# Designing a minibinder for a PsbP C-terminal domain-containing protein

The target is a PsbP C-terminal domain-containing protein from Anaerolineae, possibly just one domain of it. Its site spans several helices, a set of strands and the adjoining loops.

Target sequence: MLVLLAMASVGCNLSAGAATTADTLIEPLTPAAATIEPTTAPSSAAWPADWQLYVDDIAGIGFAFPQDWTLSPVSDETRRQGTGYTYTLASFDQATAPGRDGIPAGSTKLDISIGALNVMFGDDFTLEQAANYATTSDGVQDVLEQTAFALADGTPAIKIRLIGQFGDEFTSYILKIGDTGVSVGGLGEDMATVEQIVMSLHAA

Starting 80-residue binder: MSEKEYARVRLEKDEDGRLFLVFAESEDPDDVDEIVYPIRVAVIIELDDDRVRVTAVLTPGYYGVPGVLNLIAPKKNVTV

All structures here are predicted, and every verdict on binding is computed from them rather than measured. Each design mutates the running best, initially the starting binder, and replaces it only by ranking better.

## The binder loop around residues 60–66

Q: What does P66I do in this loop?

A: The design is predicted to bind more tightly and becomes the running best. Pro66 lies against target Leu117 and Tyr133, with a backbone hydrogen bond to Ser183. Ile66 keeps these and reaches Ala134, while binder Tyr62 gains a hydrogen bond to target Asp138. A larger, branched aliphatic side chain probably fills this hydrophobic patch better.

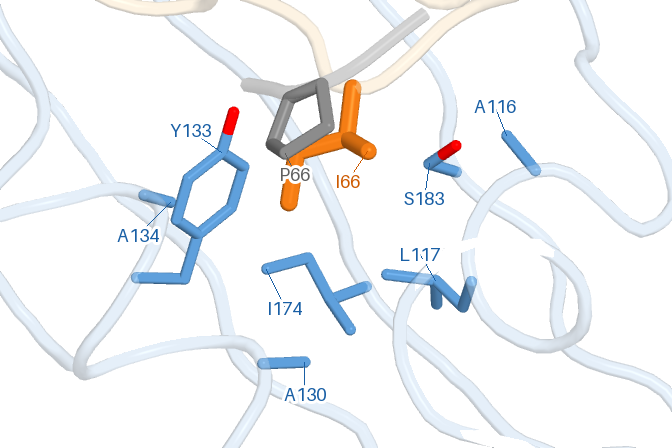
P66I near target Leu117, Tyr133, Ala134 and Ser183, with the old side chain gray, the new one orange and target residues blue. The close-ups each come from a single predicted structure, whose polar contacts are dashed; some don't hold up in repeat predictions, and the text doesn't count them.

Q: How does the pair of loop mutations D16Y + P60E fare?

A: It ranks far worse, with no reliable binding mode predicted. Binder Asp16 has no lasting contact to lose, whereas Pro60 rests on target Tyr133, Ala134 and Ser137. Trading a rigid nonpolar ring for a flexible acid is the likelier problem, though neither mutation is tested alone.

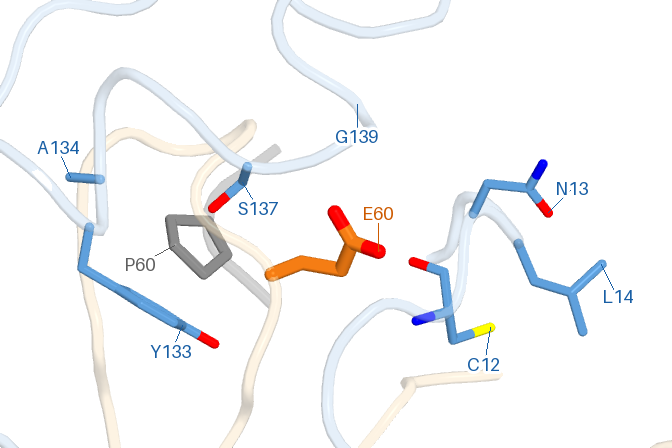
P60E near target Tyr133, Ala134 and Ser137.

Q: What about D16S + P60L at the same positions?

A: This design is also a much poorer predicted binder, and its placement is uncertain. Leucine keeps position 60 nonpolar, so hydrophobicity may not be enough. Proline's compact shape or backbone restraint could matter, although Ser16 may contribute to the result.

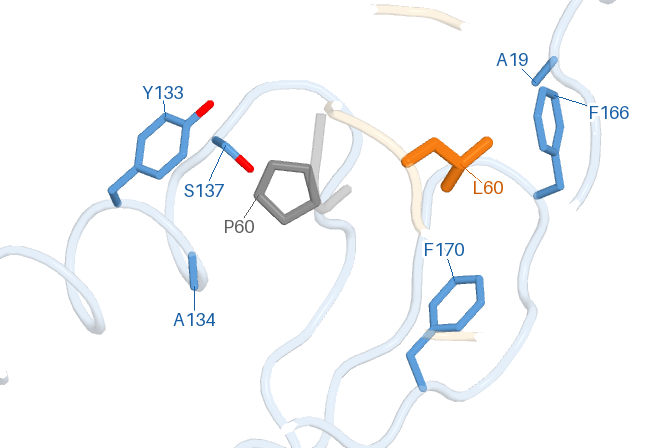
P60L, overlaid on the earlier design's pose, near target Tyr133, Ala134 and Ser137.

Q: Where does E3R + D16N + I66Y rank?

A: Far worse than the running best, and the model cannot place it with confidence. Arginine reverses the charge of binder Glu3, which hydrogen-bonds to target Thr78. Tyrosine may be too bulky for the space Ile66 occupies by target Leu117 and Tyr133. Their effects cannot be separated from each other or from Asn16.

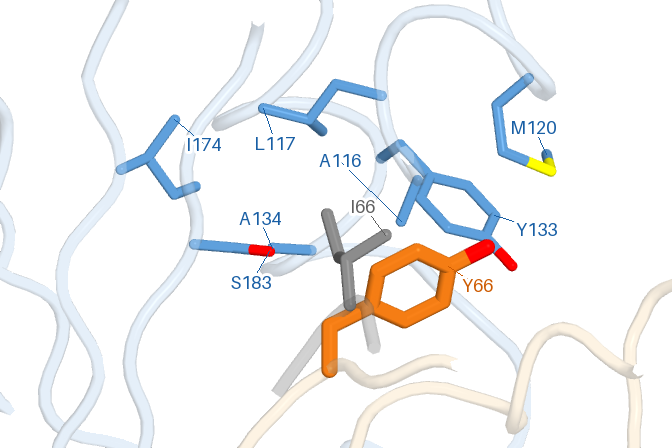
I66Y, overlaid on the earlier design's pose, near target Leu117, Tyr133 and Ile174.

Q: What follows from D33V + Y63P + I66N?

A: The design underperforms by a wide margin in silico, with no dependable pose. Valine cannot make binder Asp33's salt bridge to target Arg100. Proline constrains the loop where Tyr63 grazes target Phe170, and asparagine brings a polar amide to Ile66's hydrophobic patch. Any of these could be costly.

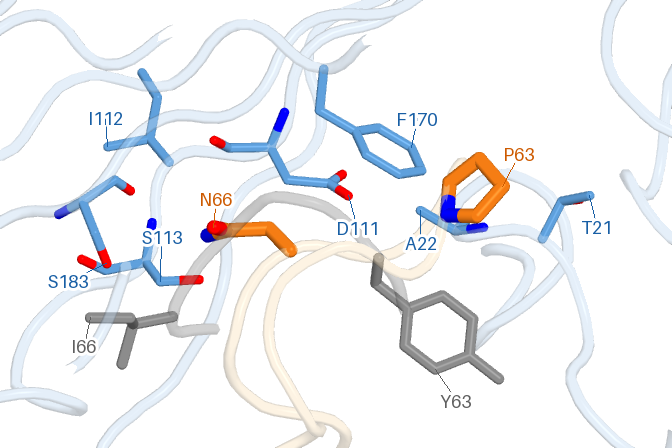
I66N and Y63P, overlaid on the earlier design's pose, near target Asp111, Ser113, Phe170 and Ser183.

## The binder's strands and N-terminus

Q: What happens with I35E + V41K, in the third and fourth strands?

A: Predicted binding is much tighter, and both mutations enter the running best. Binder Val41 touches target Leu5 and Met7; in a shifted pose, Lys41 instead lies along Met120 and hydrogen-bonds to the Val119 backbone. Lysine's long hydrocarbon stem and charged tip plausibly suit this helix. Ile35 only brushes target Arg100, and Glu35 makes no consistent contact here, so the contacts point toward Lys41 without isolating it.

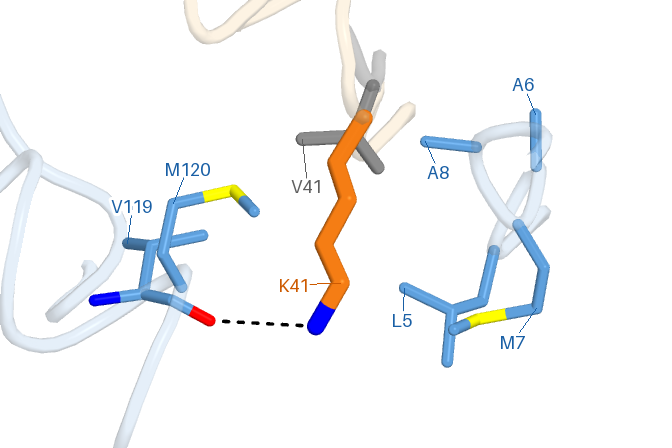
V41K near target Leu5, Met7, Val119 and Met120.

Q: How does S2V + E3P + K4M, at the N-terminus, compare?

A: It ranks worse. Binder Ser2 and Glu3 hydrogen-bond to target Ser75 and Thr78 respectively, but Val2 and Pro3 lack polar side chains and lose touch with the target. Position 4 is uninvolved before and after. The binder shifts, perhaps because this polar anchor is gone.

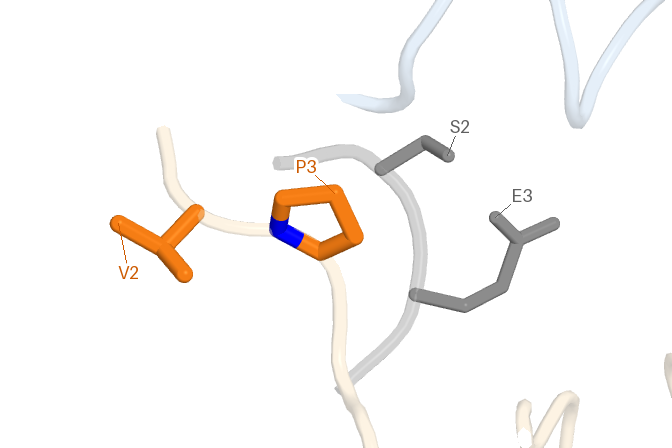
S2V and E3P, with the old binder overlaid on the new pose and no target residue near enough to draw.

Q: What is the effect of V57F + L71V + V80I, in two strands and the tail?

A: The design is predicted to bind more weakly. Phe57 keeps Val57's contacts with target Val119 and Met120 and adds Ala116, while binder positions 71 and 80 have little or no contact. However, the pose moves, separating binder Arg40 from target Met120 and binder Tyr63 from target Phe166. The large ring may displace its neighbors.

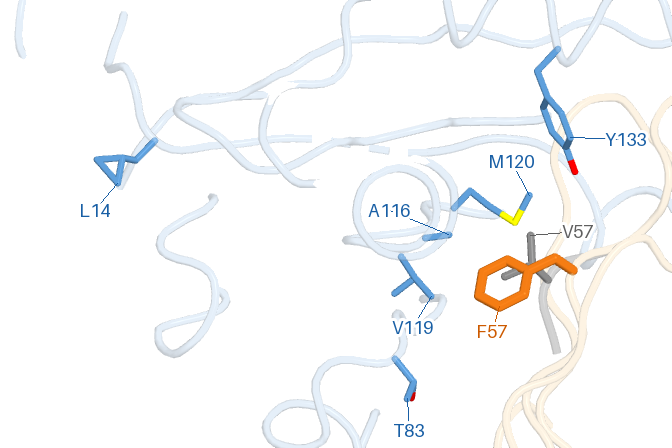
V57F near target Ala116, Val119 and Met120.

## The flanks of the 60–66 loop

Q: How do the loop mutations D16E + T59D perform?

A: They underperform badly in silico. Binder position 16 stays out of contact. Thr59 skims target Ser137 and Asp138, whereas Asp59 skims only Ser137, and neighboring Pro60 loses its hold on that serine. Repulsion between the new acid and target Asp138 is a reasonable explanation.

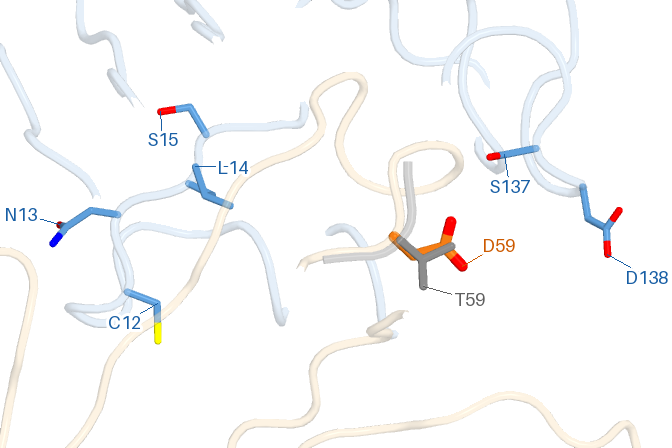
T59D near target Ser137 and Asp138.

Q: What about L58S + V68S, in the strands on either side?

A: The result is a far poorer predicted binder. Ser58 exchanges leucine's packing on target Leu14 and Ser15 for a backbone hydrogen bond to Tyr133. Ser68 adds hydrogen bonds at target Tyr85 and Thr86 but gives up valine's packing on Gly84 and Tyr85. The new polar contacts apparently cannot replace the lost nonpolar ones.

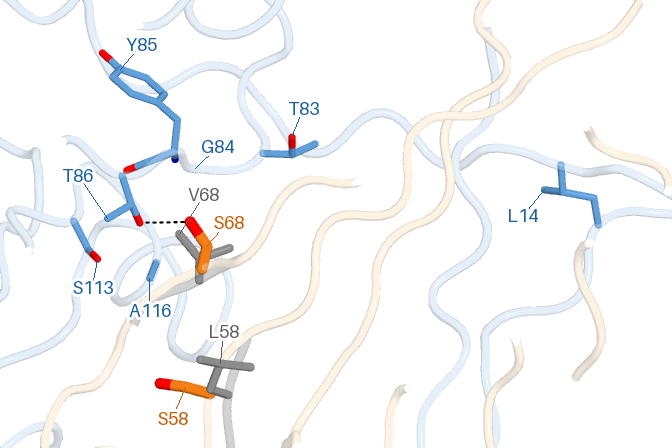
V68S and L58S near target Leu14, Gly84, Tyr85 and Thr86.

Q: Where does S2E + T59F + V65F place, with all three in loops?

A: It ranks worse. Glu2 loses serine's contacts with target Val74 and Ser75. Phe59 settles against target Tyr133 and Asp138, while Phe65 leaves valine's place by Ala134, Leu162 and Ser172 for Asp111 and residues 183–185. Binder Pro60 again parts from target Ser137, suggesting that the rings push the loop out of position.

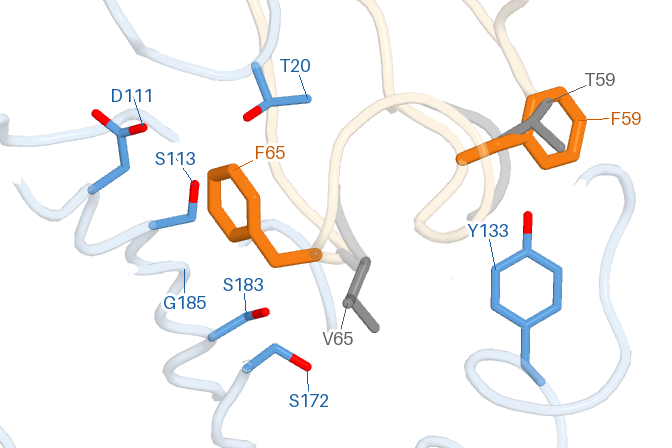
V65F and T59F near target Asp111, Tyr133, Ser172 and Ser183.

## The rim of the interface and the 60–66 loop

Q: What comes of D16E + F20V + R53L, spread over a loop and two strands?

A: This design outperforms the running best in silico and takes its place. Arg53 hydrogen-bonds to and rests on target Thr78; Leu53 drops the bond but packs against both Thr78 and Gln81. As the pose adjusts, binder Arg51 forms a salt bridge with target Glu77. Positions 16 and 20 stay off the interface, making Leu53 the likeliest contributor, though it is not isolated. Glu16's presence here also strengthens the earlier suspicion of Asp59.

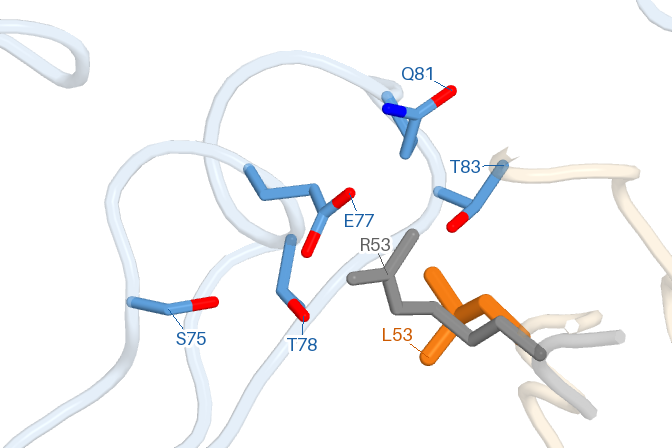
R53L near target Glu77, Thr78 and Gln81.

Q: How do the conservative mutations E35Q + Y62F + V68T fare?

A: Together they are predicted to bind more weakly. In the running best, binder Glu35 now forms a salt bridge with target Arg100, which neutral Gln35 loses. Phe62 slides from target Phe166 toward Asp138. Thr68 adds hydrogen bonding to target Thr86 but, like Ser68, stops packing on Gly84 and Tyr85. Each loss could play a part.

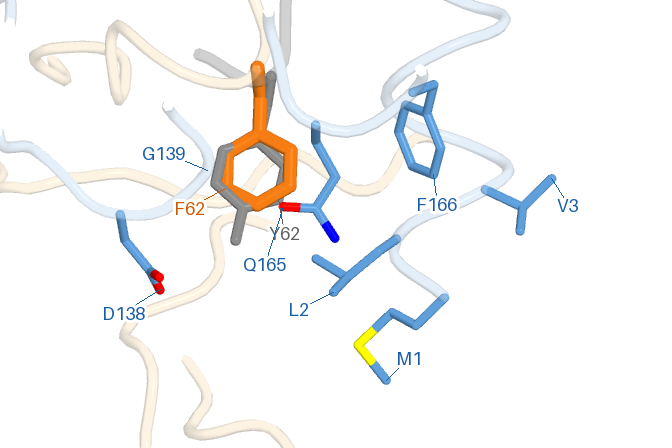
Y62F near target Asp138, Gly139, Gln165 and Phe166.

Q: What does I44W + E46M + P60F do to the fourth strand and the loop?

A: The design ranks far worse. Binder positions 44 and 46 make no lasting contact before or after. Phe60 loses Pro60's packing on target Tyr133, Ala134 and Ser137, along with its backbone hydrogen bond to Ser137. With the glutamate and leucine results, this suggests a specific preference for proline.

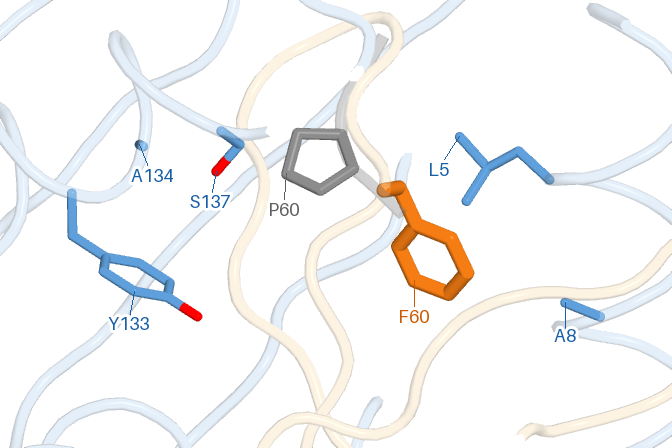
P60F near target Tyr133, Ala134 and Ser137.

Q: How does K13V + G17L, in the first two strands, compare?

A: It is a much poorer predicted binder. Neither position holds the target before or after, so direct contacts do not explain this. The pose shifts, and binder Glu3 loses its hydrogen bonds to target Ser75 and Thr78. Replacing glycine near a turn may strain the binder's own fold.

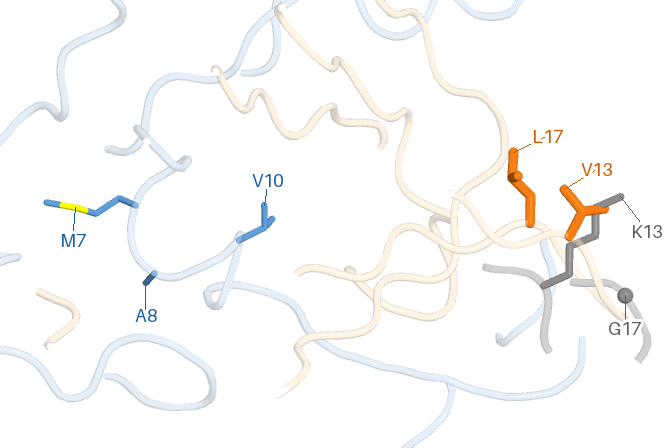
K13V and G17L near target Met7, Ala8 and Val10.

## The whole interface

The best design overall carries D16E + F20V + I35E + V41K + R53L + P66I. It ranks far better than the starting binder, and its interface is predicted with confidence.

Final sequence: MSEKEYARVRLEKDEEGRLVLVFAESEDPDDVDEEVYPIRKAVIIELDDDRVLVTAVLTPGYYGVIGVLNLIAPKKNVTV

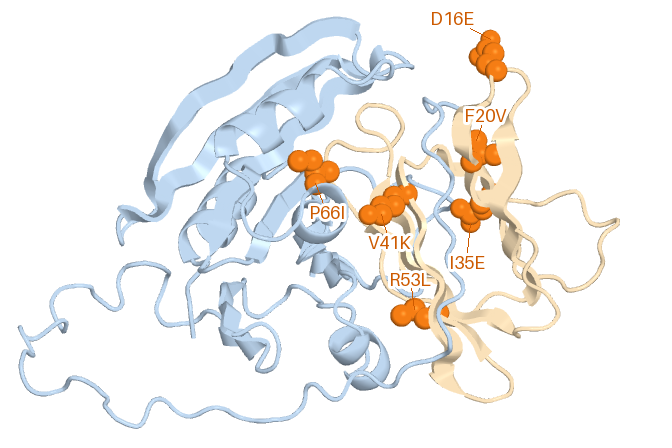
The final complex, with the target pale blue, the binder pale orange and side chains that differ from the start shown as orange spheres.

The predictions favor a compact, largely nonpolar binder loop at the center: Pro60 on target Tyr133, Ala134 and Ser137, Tyr62 against Phe166, Val65 by Leu162, and Ile66 by Leu117 and Tyr133. Isoleucine at 66 is the only mutation tested alone; the other preferences are inferred from combinations.

Around the loop, they favor binder Val68 on target Gly84 and Tyr85, Val57 and Lys41 at Val119 and Met120, and Leu53 on Thr78 and Gln81. Polar residues suit the rim, with binder Glu3 at target Ser75 and Thr78, Glu35 at Arg100, and Arg51 at Glu77.

The predictions argue against replacing binder Pro60 and against aromatic rings at 57, 59, 65 or 66. They also disfavor an acid at 59, polar side chains at 66 or 68, a nonpolar N-terminus, and hydrophobic replacements of Lys13 and Gly17 together.